The binder, a nanobody (VHH), covers a patch on an acyl-CoA thioesterase from Microbacteriaceae where a largely nonpolar stretch of β-strand meets more polar loops. Everything below is computed, not measured: each mutant is ranked by how a structure prediction model rates its interface, and no assay is involved. Whether any of these designs really binds is unknown.

Target sequence: MARAHVEIELRWGDQDAYGHINNVAFARYLEEARVRLFWLGTAREQTGLEGYFRSDDPAGPKMLVAAQHIEFLRVLEYSEHPITIAMWIGKLGGSSIEVHYEVIDGSTTAENGEARVVARAITTVVIVNGETMQPQRLDSEGRKIAKQWSDDPLKLGR

Starting binder sequence: QVQLQESGGGLVQAGGSLRLSCAASAALSDIIFMGWYRQAPGKERAAAAAAFGELVTAAADSVKGRFTISRDNAKNTVYLQMNSLKPEDTAVYYCAAALWEDTDIIYWGQGTQVTVSS

This is the structural model for those sequences.
Amino acid sequence: MARAHVEIELRWGDQDAYGHINNVAFARYLEEARVRLFWLGTAREQTGLEGYFRSDDPAGPKMLVAAQHIEFLRVLEYSEHPITIAMWIGKLGGSSIEVHYEVIDGSTTAENGEARVVARAITTVVIVNGETMQPQRLDSEGRKIAKQWSDDPLKLGR
Amino acid sequence: QVQLQESGGGLVQAGGSLRLSCAASAALSDIIFMGWYRQAPGKERAAAAAAFGELVTAAADSVKGRFTISRDNAKNTVYLQMNSLKPEDTAVYYCAAALWEDTDIIYWGQGTQVTVSS
């Protein structure tokens, strides 16, 4: 059971009028993490999922974001230091995947010496057949790889 | 177990419009997928339009721009608005759904006939 990690550089333009990273930018960071780890394989860490959903076949499996829940824990200030997104599968259904995240500000350390988590999130992804538009069960290969990147679920909304 | 009940089918002239309804026995918040499928005489059942979660919709190329799927959470009902109907749209239209809890199970309605006359 492992959590995948990707570093994402902040953009100067992501700041709001107070100099804080705007909340709407977090959705883009989460998407970039999914793309680098699950789709394009451009992250340093390789998950094995990065080629699985990348298909030119119109009938091949597609990932559809069906829901997203983001909880903001601390203000994130702009820094030249990248953030780290820890990403894992918190729940693996038949044709659905809950992707869980911690967004970590690596520019500072929390008072207790632990990583400074600024946000937590869950994205629910449904795997669909591109031809029938129906939910499609993740096959045995995909499930095997997904289980390698599974870990305990976050408890949001507390 | 979800029960699905289609309504709104009938006979319509080419160029006309119909709205199909699919009433679900479960709350739409429990349903990840709702779709409309159609089967023309002598043909296999094919996708027409689908909705995933609250915002994501898709439509088959043959009906794109003419058919729109929508939902009414208070009534647990999904709609298919069919505009600019053509004789080739003649088919039995079926509602399908899957629950968040178990997306492997697809529930189907019994179908409603749509006949488009020239």

Both chains are numbered sequentially from the first residue shown, not by an antibody scheme. On the target, the strands contribute L64, V65, A66, A67, S96, T124, V126 and V128; the loops contribute G93 to S95, T132 to Q134, P135 and R137.

In the starting model, binder CDR1 places I32 against V126 and F33 against Q134 and P135. Framework residue Y37 hydrogen-bonds through its side chain to the backbone of T132 and also touches Q134. In CDR2, A50 meets M133, F52 covers L64, V128 and M133, and V56 meets L64. In CDR3, W100 lies on A66 and T124, T103 hydrogen-bonds to S95, and D104 forms a salt bridge with R137. This design is the first incumbent.

## Mutant 1: A98M, W100F, E101D, I105P

All four replacements fall in CDR3. Together they are predicted to diminish binding, and the incumbent stays. In the incumbent, W100 covers A66 and T124, A98 makes only slight contact with P135, and E101 and I105 have no steady target contact. The mutant's interface is not modelled reliably, so its new contacts cannot be read. F100 is smaller than tryptophan and may cover less of A66 and T124, but the four effects cannot be separated.

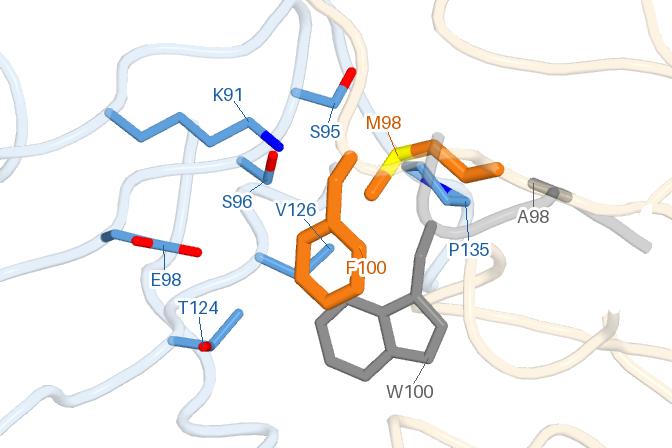
W100F and A98M in CDR3, with target residues including S95, T124, V126 and P135. Each close-up shows one of several predicted models, with close polar atoms joined by dashes; some don't hold up in repeat predictions, and the text doesn't count them.

## Mutant 2: F33L, G53F, A98M, T103S

These replacements touch all three CDRs. The mutant is expected to be a weaker binder than the incumbent. Before the change, F33 rests on Q134 and P135, G53 lightly meets A66, A98 grazes P135, and T103 hydrogen-bonds to S95 through its side chain. No trustworthy arrangement replaces these contacts. Leucine lacks the aromatic ring of F33, which plausibly costs contact with Q134 and P135, though any of the four may contribute.

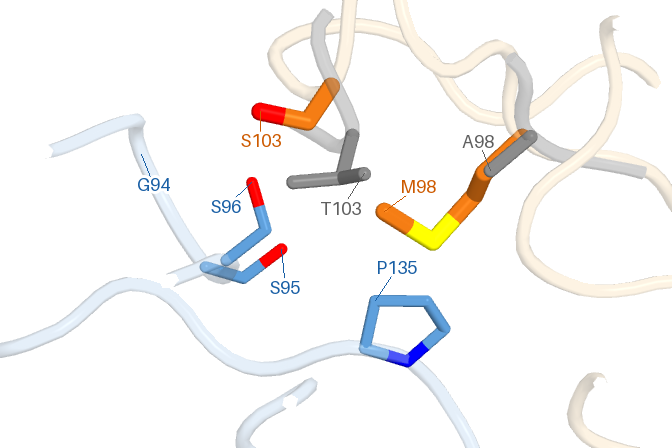
T103S and A98M laid onto the incumbent's pose, near target residues G94, S95, S96 and P135.

## Mutant 3: F52L, G53E

Here two neighbours in CDR2 change, and the pair is predicted to destabilize the complex. F52 spans L64, V128 and M133 in the incumbent, while G53 makes slight contact with A66. The model gives no dependable contacts for L52 or E53. Leucine is smaller than phenylalanine and has no ring, so it probably covers this nonpolar surface less well; the part played by E53 remains open.

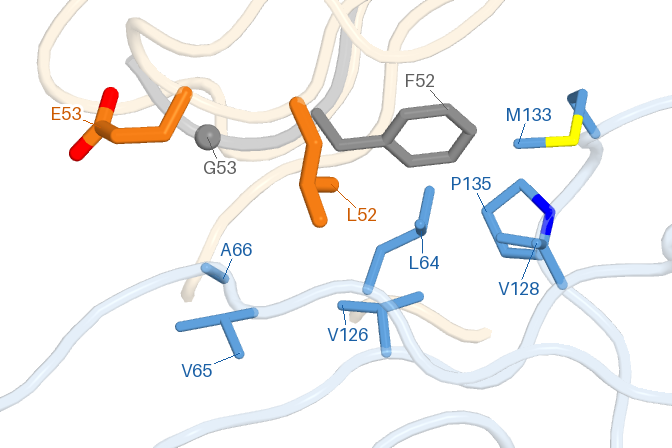
F52L and G53E in CDR2, facing target residues L64, A66, V128 and M133.

## Mutant 4: A50Y, F52R

Both replacements are in CDR2, and they are predicted to diminish binding severely. A50 touches M133 in the incumbent, next to the broad contact of F52 with L64, V128 and M133. Neither new side chain is placed with confidence. A likely reason is that R52 brings a positive charge to a nonpolar surface, although the much bulkier Y50 could also do harm.

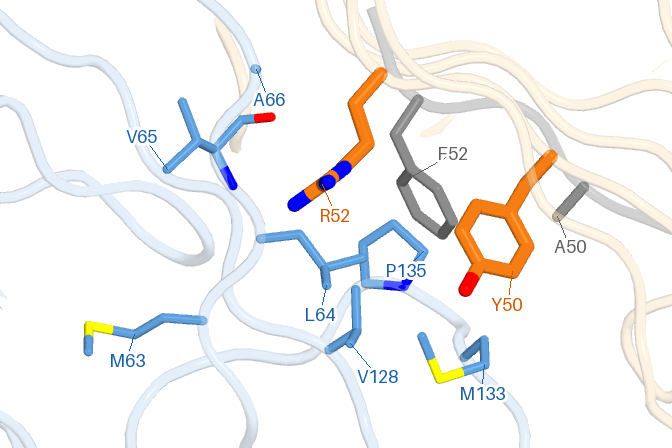
F52R and A50Y in CDR2, near target residues L64, V128 and M133.

## Mutant 5: D104N, I106Y

This CDR3 pair is expected to be a far weaker binder. D104 holds a salt bridge with R137 in the incumbent, and I106 lightly meets Q134 and P135. The mutant's contacts are too uncertain to interpret. N104 gives up the negative charge and offers little extra surface in return, which may explain part of the loss. Y106 changes at the same time, so the blame cannot be assigned.

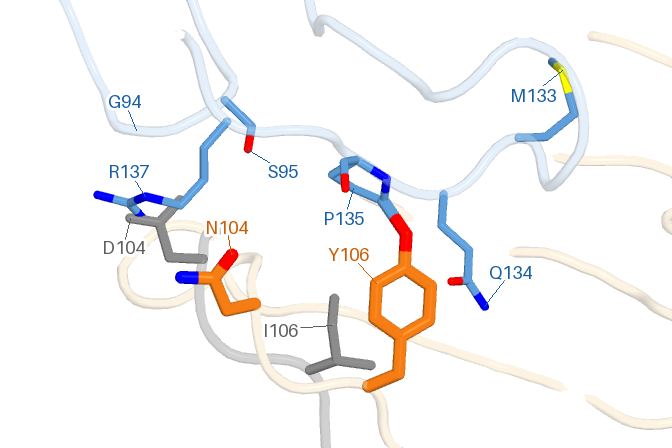
D104N and I106Y in CDR3, near target residues Q134, P135 and R137.

## Mutant 6: D30E, A58W

One replacement is in CDR1 and the other in CDR2. Predicted binding is essentially unchanged, and the incumbent is kept. Residue 30 has no steady target contact before or after. At 58, a slight touch on M133 becomes a substantial one as tryptophan replaces alanine. Meanwhile A50 loses its contact with M133 and V56 loses L64. The large aromatic gain may simply be offset by those losses.

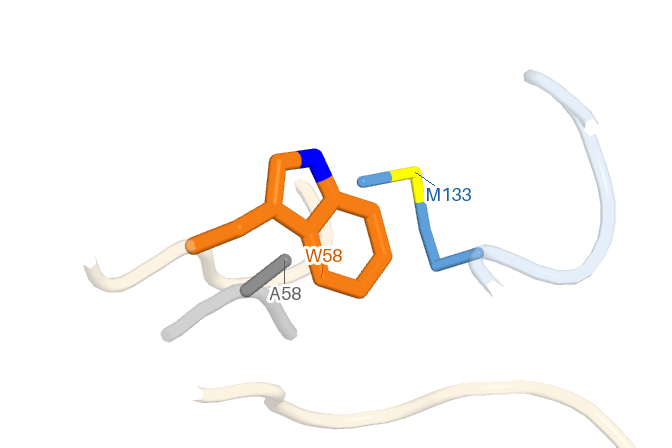
A58W in CDR2 against target residue M133.

## Mutant 7: F33G, A59D

With one change in CDR1 and one in CDR2, this mutant is predicted to destabilize the complex strongly. F33 covers Q134 and P135 in the incumbent; A59 only brushes M133. No new contact is modelled reliably. G33 has no side chain with which to cover the loop, a probable cause of the drop, but the charge added by D59 is not tested separately.

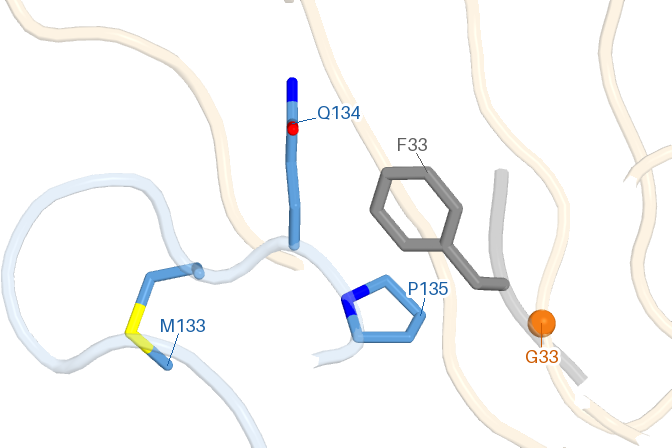
F33G in CDR1, near target residues M133, Q134 and P135.

## Mutant 8: V56I, A58V, D104S, I106V

Two CDR2 and two CDR3 replacements are combined here, and they are predicted to diminish binding. The incumbent has V56 on L64, A58 lightly on M133, D104 in a salt bridge with R137, and I106 lightly on Q134 and P135. What replaces these contacts is unclear. S104 is small and uncharged, so it cannot keep the salt bridge; that is a plausible contribution, not an isolated one.

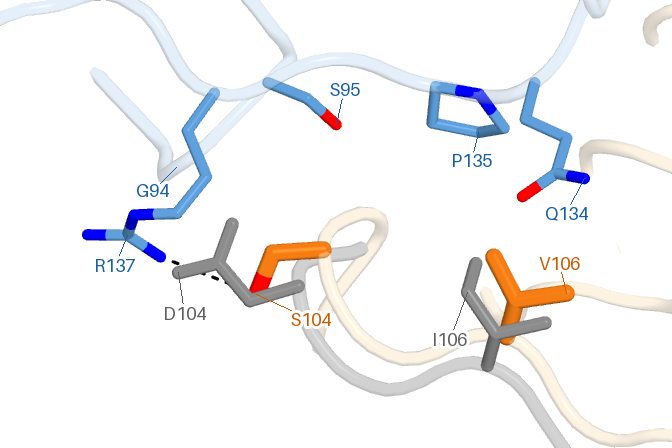
D104S and I106V in CDR3, near target residues Q134, P135 and R137.

## Mutant 9: F52Y, A58W

Both replacements are in CDR2. The mutant is predicted to boost binding and becomes the incumbent, carrying Y52 and W58 forward. Y52 keeps the contacts of F52 with L64, V128 and M133, and its side chain adds a hydrogen bond to the backbone of M133. W58 covers M133 more fully than A58. Elsewhere, T103 gains P135 and I106 gains Q134, while Y37 loses its packing on Q134, A50 loses M133 and V56 loses L64.

The added hydroxyl of Y52 probably helps. A58W with D30E leaves the prediction level, which points towards F52Y, but F52Y is never tried alone.

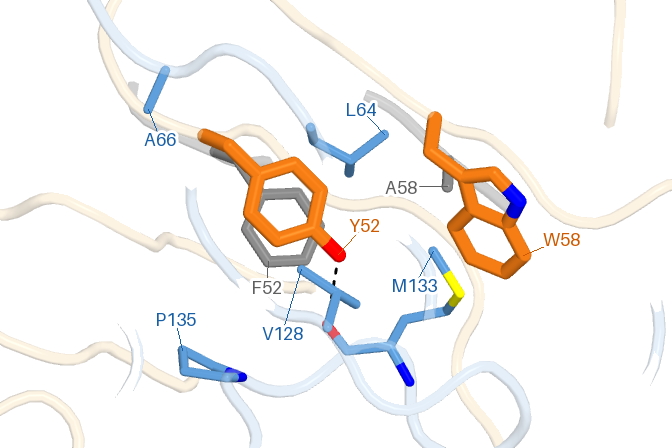
F52Y and A58W in CDR2, around target residues L64, V128 and M133.

## Mutant 10: G53Q, T103S

This mutant changes one residue in CDR2 and one in CDR3, and is expected to be a weaker binder than the incumbent. Q53 makes slight contact with A66, A67 and T124, where G53 grazes only A66. S103 keeps the side-chain hydrogen bonds to S95 but loses the packing of T103 on S95 and P135. E101 gains a salt bridge with K91, yet the ranking still falls. The methyl group missing from serine may matter, though G53Q is not excluded as the cause.

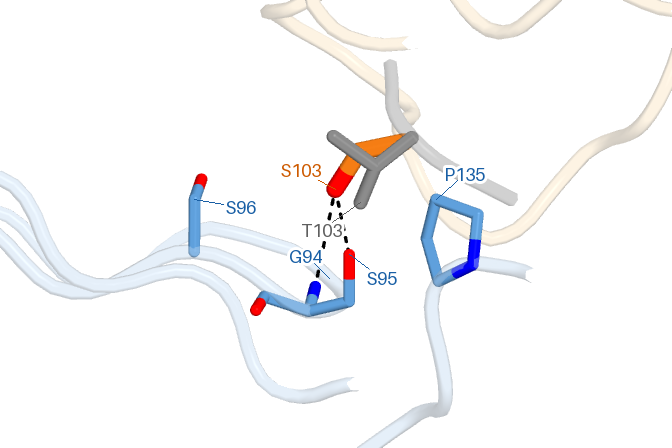
T103S in CDR3, near target residues G94, S95, S96 and P135.

## Mutant 11: I32V, Y52P

A CDR1 and a CDR2 replacement combine here, and they are predicted to destabilize the complex strongly. I32 rests on V126 in the incumbent; Y52 covers L64, V128 and M133 and hydrogen-bonds to the M133 backbone. The model does not settle on a replacement for either. P52 has neither the aromatic ring nor the hydroxyl of tyrosine, which likely accounts for some of the loss, while the share due to V32 is unknown.

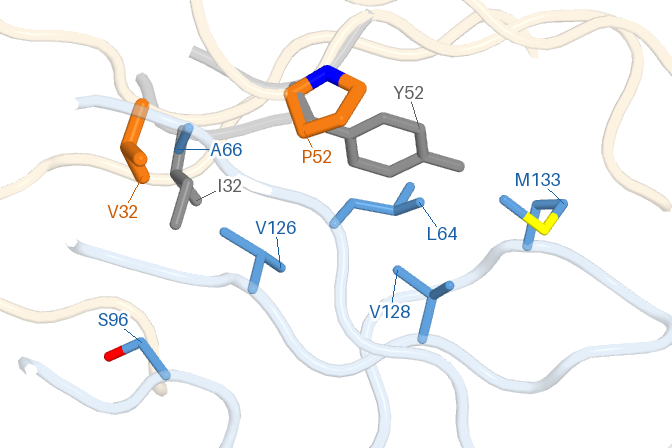
Y52P and I32V, near target residues L64, V126, V128 and M133.

## Mutant 12: I32L, F33W, Y52T, G53D

Two neighbouring pairs change, one in CDR1 and one in CDR2. Predicted binding drops heavily. The incumbent sets I32 on V126, F33 on Q134 and P135, Y52 on L64, V128 and M133, and G53 lightly on A66. None of the new contacts is dependable. T52 retains a hydroxyl but is much smaller than tyrosine and has no ring, so it may leave the nonpolar surface poorly covered. Four simultaneous changes prevent a firmer reading.

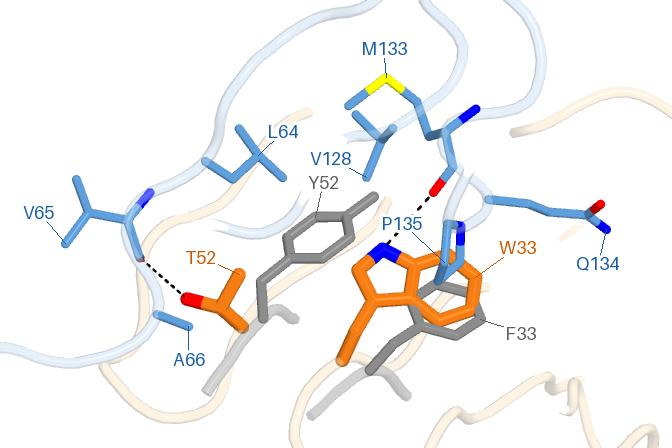
Y52T and F33W, near target residues L64, V128, M133, Q134 and P135.

## Mutant 13: F33I, G53M

One CDR1 and one CDR2 replacement make up this mutant, which is expected to be a much weaker binder. F33 lies on Q134 and P135 in the incumbent, and G53 makes slight contact with A66. The predicted interface is too uncertain to show what I33 and M53 do. Isoleucine is nonpolar but not aromatic, so losing the ring is a reasonable explanation. The larger side chain at 53 may matter too.

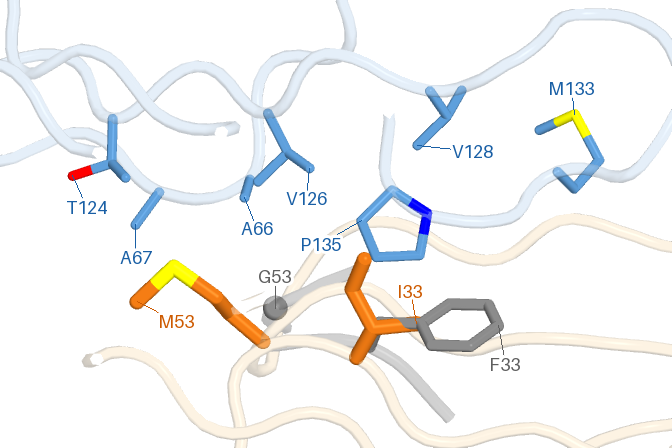
F33I and G53M, near target residues A66, T124, M133 and P135.

## Mutant 14: F33L, Y52P, G53L, D104G

The four replacements span all three CDRs and are predicted to diminish binding severely. They affect the contact of F33 with Q134 and P135, that of Y52 with L64, V128 and M133, the light touch of G53 on A66, and the salt bridge from D104 to R137. No firm contacts emerge in their place. G104 has no side chain to offer R137, one likely loss among several that cannot be ranked.

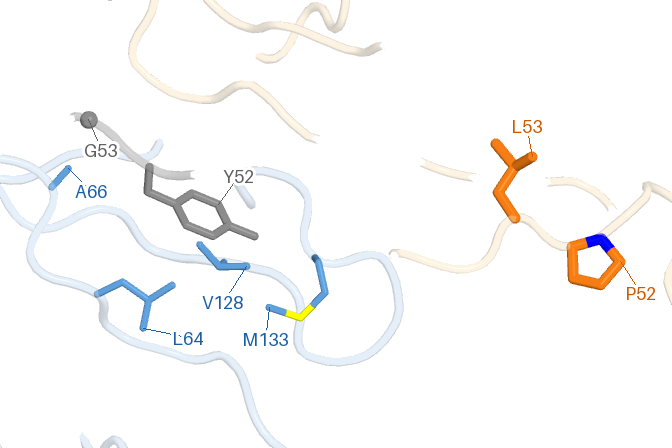
Y52P and G53L laid onto the incumbent's pose, near target residues L64, A66, V128 and M133.

## Mutant 15: F33L, G53D

This CDR1 and CDR2 pair is predicted to destabilize the complex by a wide margin. In the incumbent, F33 covers Q134 and P135 while G53 sits lightly by A66. The mutant's own contacts remain unresolved. D53 puts a negative charge near nonpolar A66, which may be unfavourable, and L33 again lacks an aromatic ring. The pair does not show which matters more.

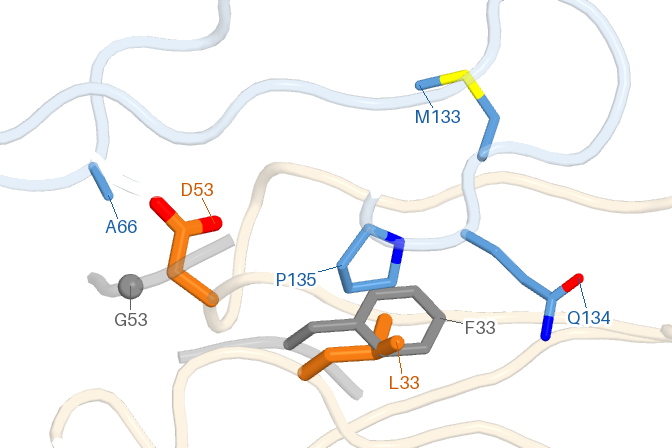
F33L and G53D, near target residues A66, M133, Q134 and P135.

## Mutant 16: I32L, Y52R

With one replacement in CDR1 and one in CDR2, the mutant is expected to be a far weaker binder. I32 meets V126 in the incumbent, and Y52 provides both nonpolar cover and the hydrogen bond to the M133 backbone. Neither replacement has a reliable modelled position. R52 puts a positive charge where L64 and V128 offer nonpolar surface, a probable mismatch; the effect of L32 is not isolated.

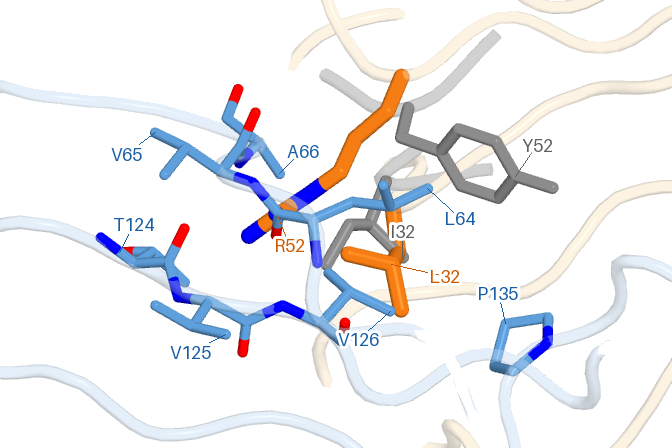
Y52R and I32L laid onto the incumbent's pose, near target residues L64, A66, T124 and V126.

## Mutant 17: V56T, D104W

One replacement is in CDR2 and one in CDR3. The mutant is predicted to stabilize the complex and becomes the incumbent, adding T56 and W104 to Y52 and W58. V56 only lightly meets L64 and V65; T56 packs against L64, and its side chain hydrogen-bonds to the V65 backbone. W104 gives up the salt bridge of D104 but covers G94 and R137. Y37 regains Q134, L55 gains Q68, and T103 loses P135. The broad aromatic surface of W104 may compensate for the lost charge, although T56 could equally account for the gain.

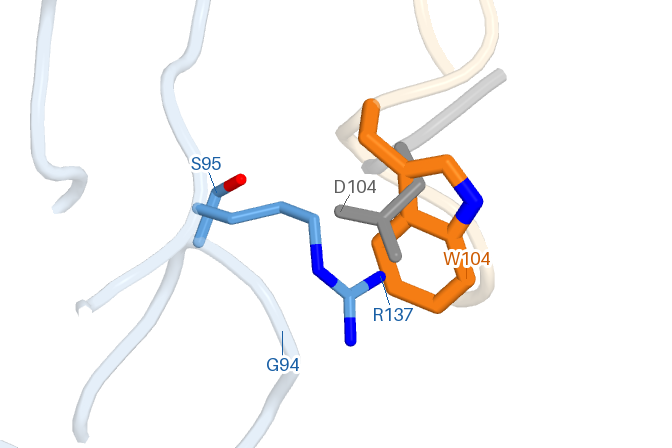
D104W in CDR3, against target residues G94, S95 and R137.

## Mutant 18: F33Y, L55G, W100Y, T103D

These replacements cover CDR1, CDR2 and CDR3. The mutant is predicted to boost binding and replaces the incumbent, so all four are kept. Y33 holds the contacts of F33 with Q134 and P135. L55 packs on V65, A66, A67 and Q68; G55 gives that up and forms a backbone-to-backbone hydrogen bond with A66. T56 gains a similar bond with V65. Y100 touches A66, A67 and T124 only lightly, less than W100 does.

D103 shows the largest gain: its side chain hydrogen-bonds to the backbone of G94, S95 and S96 and to the side chains of S95 and S96, and its own backbone bonds to S95. The acidic group probably suits this polar loop, but the four contributions are not separated.

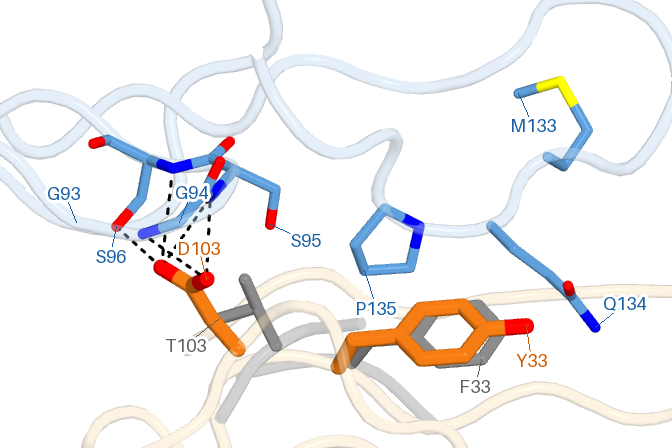
T103D and F33Y, near target residues G94, S95, S96, Q134 and P135.

## The overall best

Mutant 18 is the overall best, and is predicted to be a far stronger binder than the starting design. It carries F33Y, F52Y, L55G, V56T, A58W, W100Y, T103D and D104W.

Final binder sequence: QVQLQESGGGLVQAGGSLRLSCAASAALSDIIYMGWYRQAPGKERAAAAAAYGEGTTWAADSVKGRFTISRDNAKNTVYLQMNSLKPEDTAVYYCAAALYEDDWIIYWGQGTQVTVSS

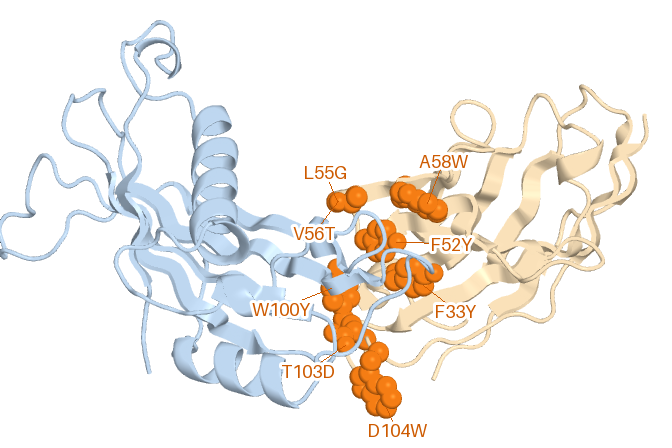
The whole final complex, with the target pale blue, the binder pale orange, and the side chains that differ from the start shown as orange spheres.

## What this target wants from a binder

The predictions favor an aromatic side chain at 52 that covers L64, V128 and M133. Tyrosine looks best, since it also reaches the M133 backbone; leucine, arginine, proline and threonine all appear in weaker mutants. At 33, phenylalanine or tyrosine suits Q134 and P135, while leucine, isoleucine, glycine and tryptophan occur only in losing combinations.

W58 adds cover on M133, but its benefit appears only alongside Y52. T56 suits the strand edge at L64 and V65. At 103, aspartate fits the polar loop from G94 to S96, whereas serine appears only in weaker mutants. At 104, R137 accepts either the charge of aspartate or the broad surface of tryptophan; asparagine, serine and glycine provide neither.

G53 is best left alone: six different replacements there all accompany losses, though never by themselves. Keeping I32 and I106 is also the cautious choice, on similarly mixed evidence. The value of G55 and Y100 is less certain, because each gives up side-chain contact within a winning group.

In short, the predictions favor aromatic cover over the nonpolar strands and M133, and hydrogen-bonding groups at the strand edge and serine loop. They disfavor charge at 52 and small, uncharged side chains at 104.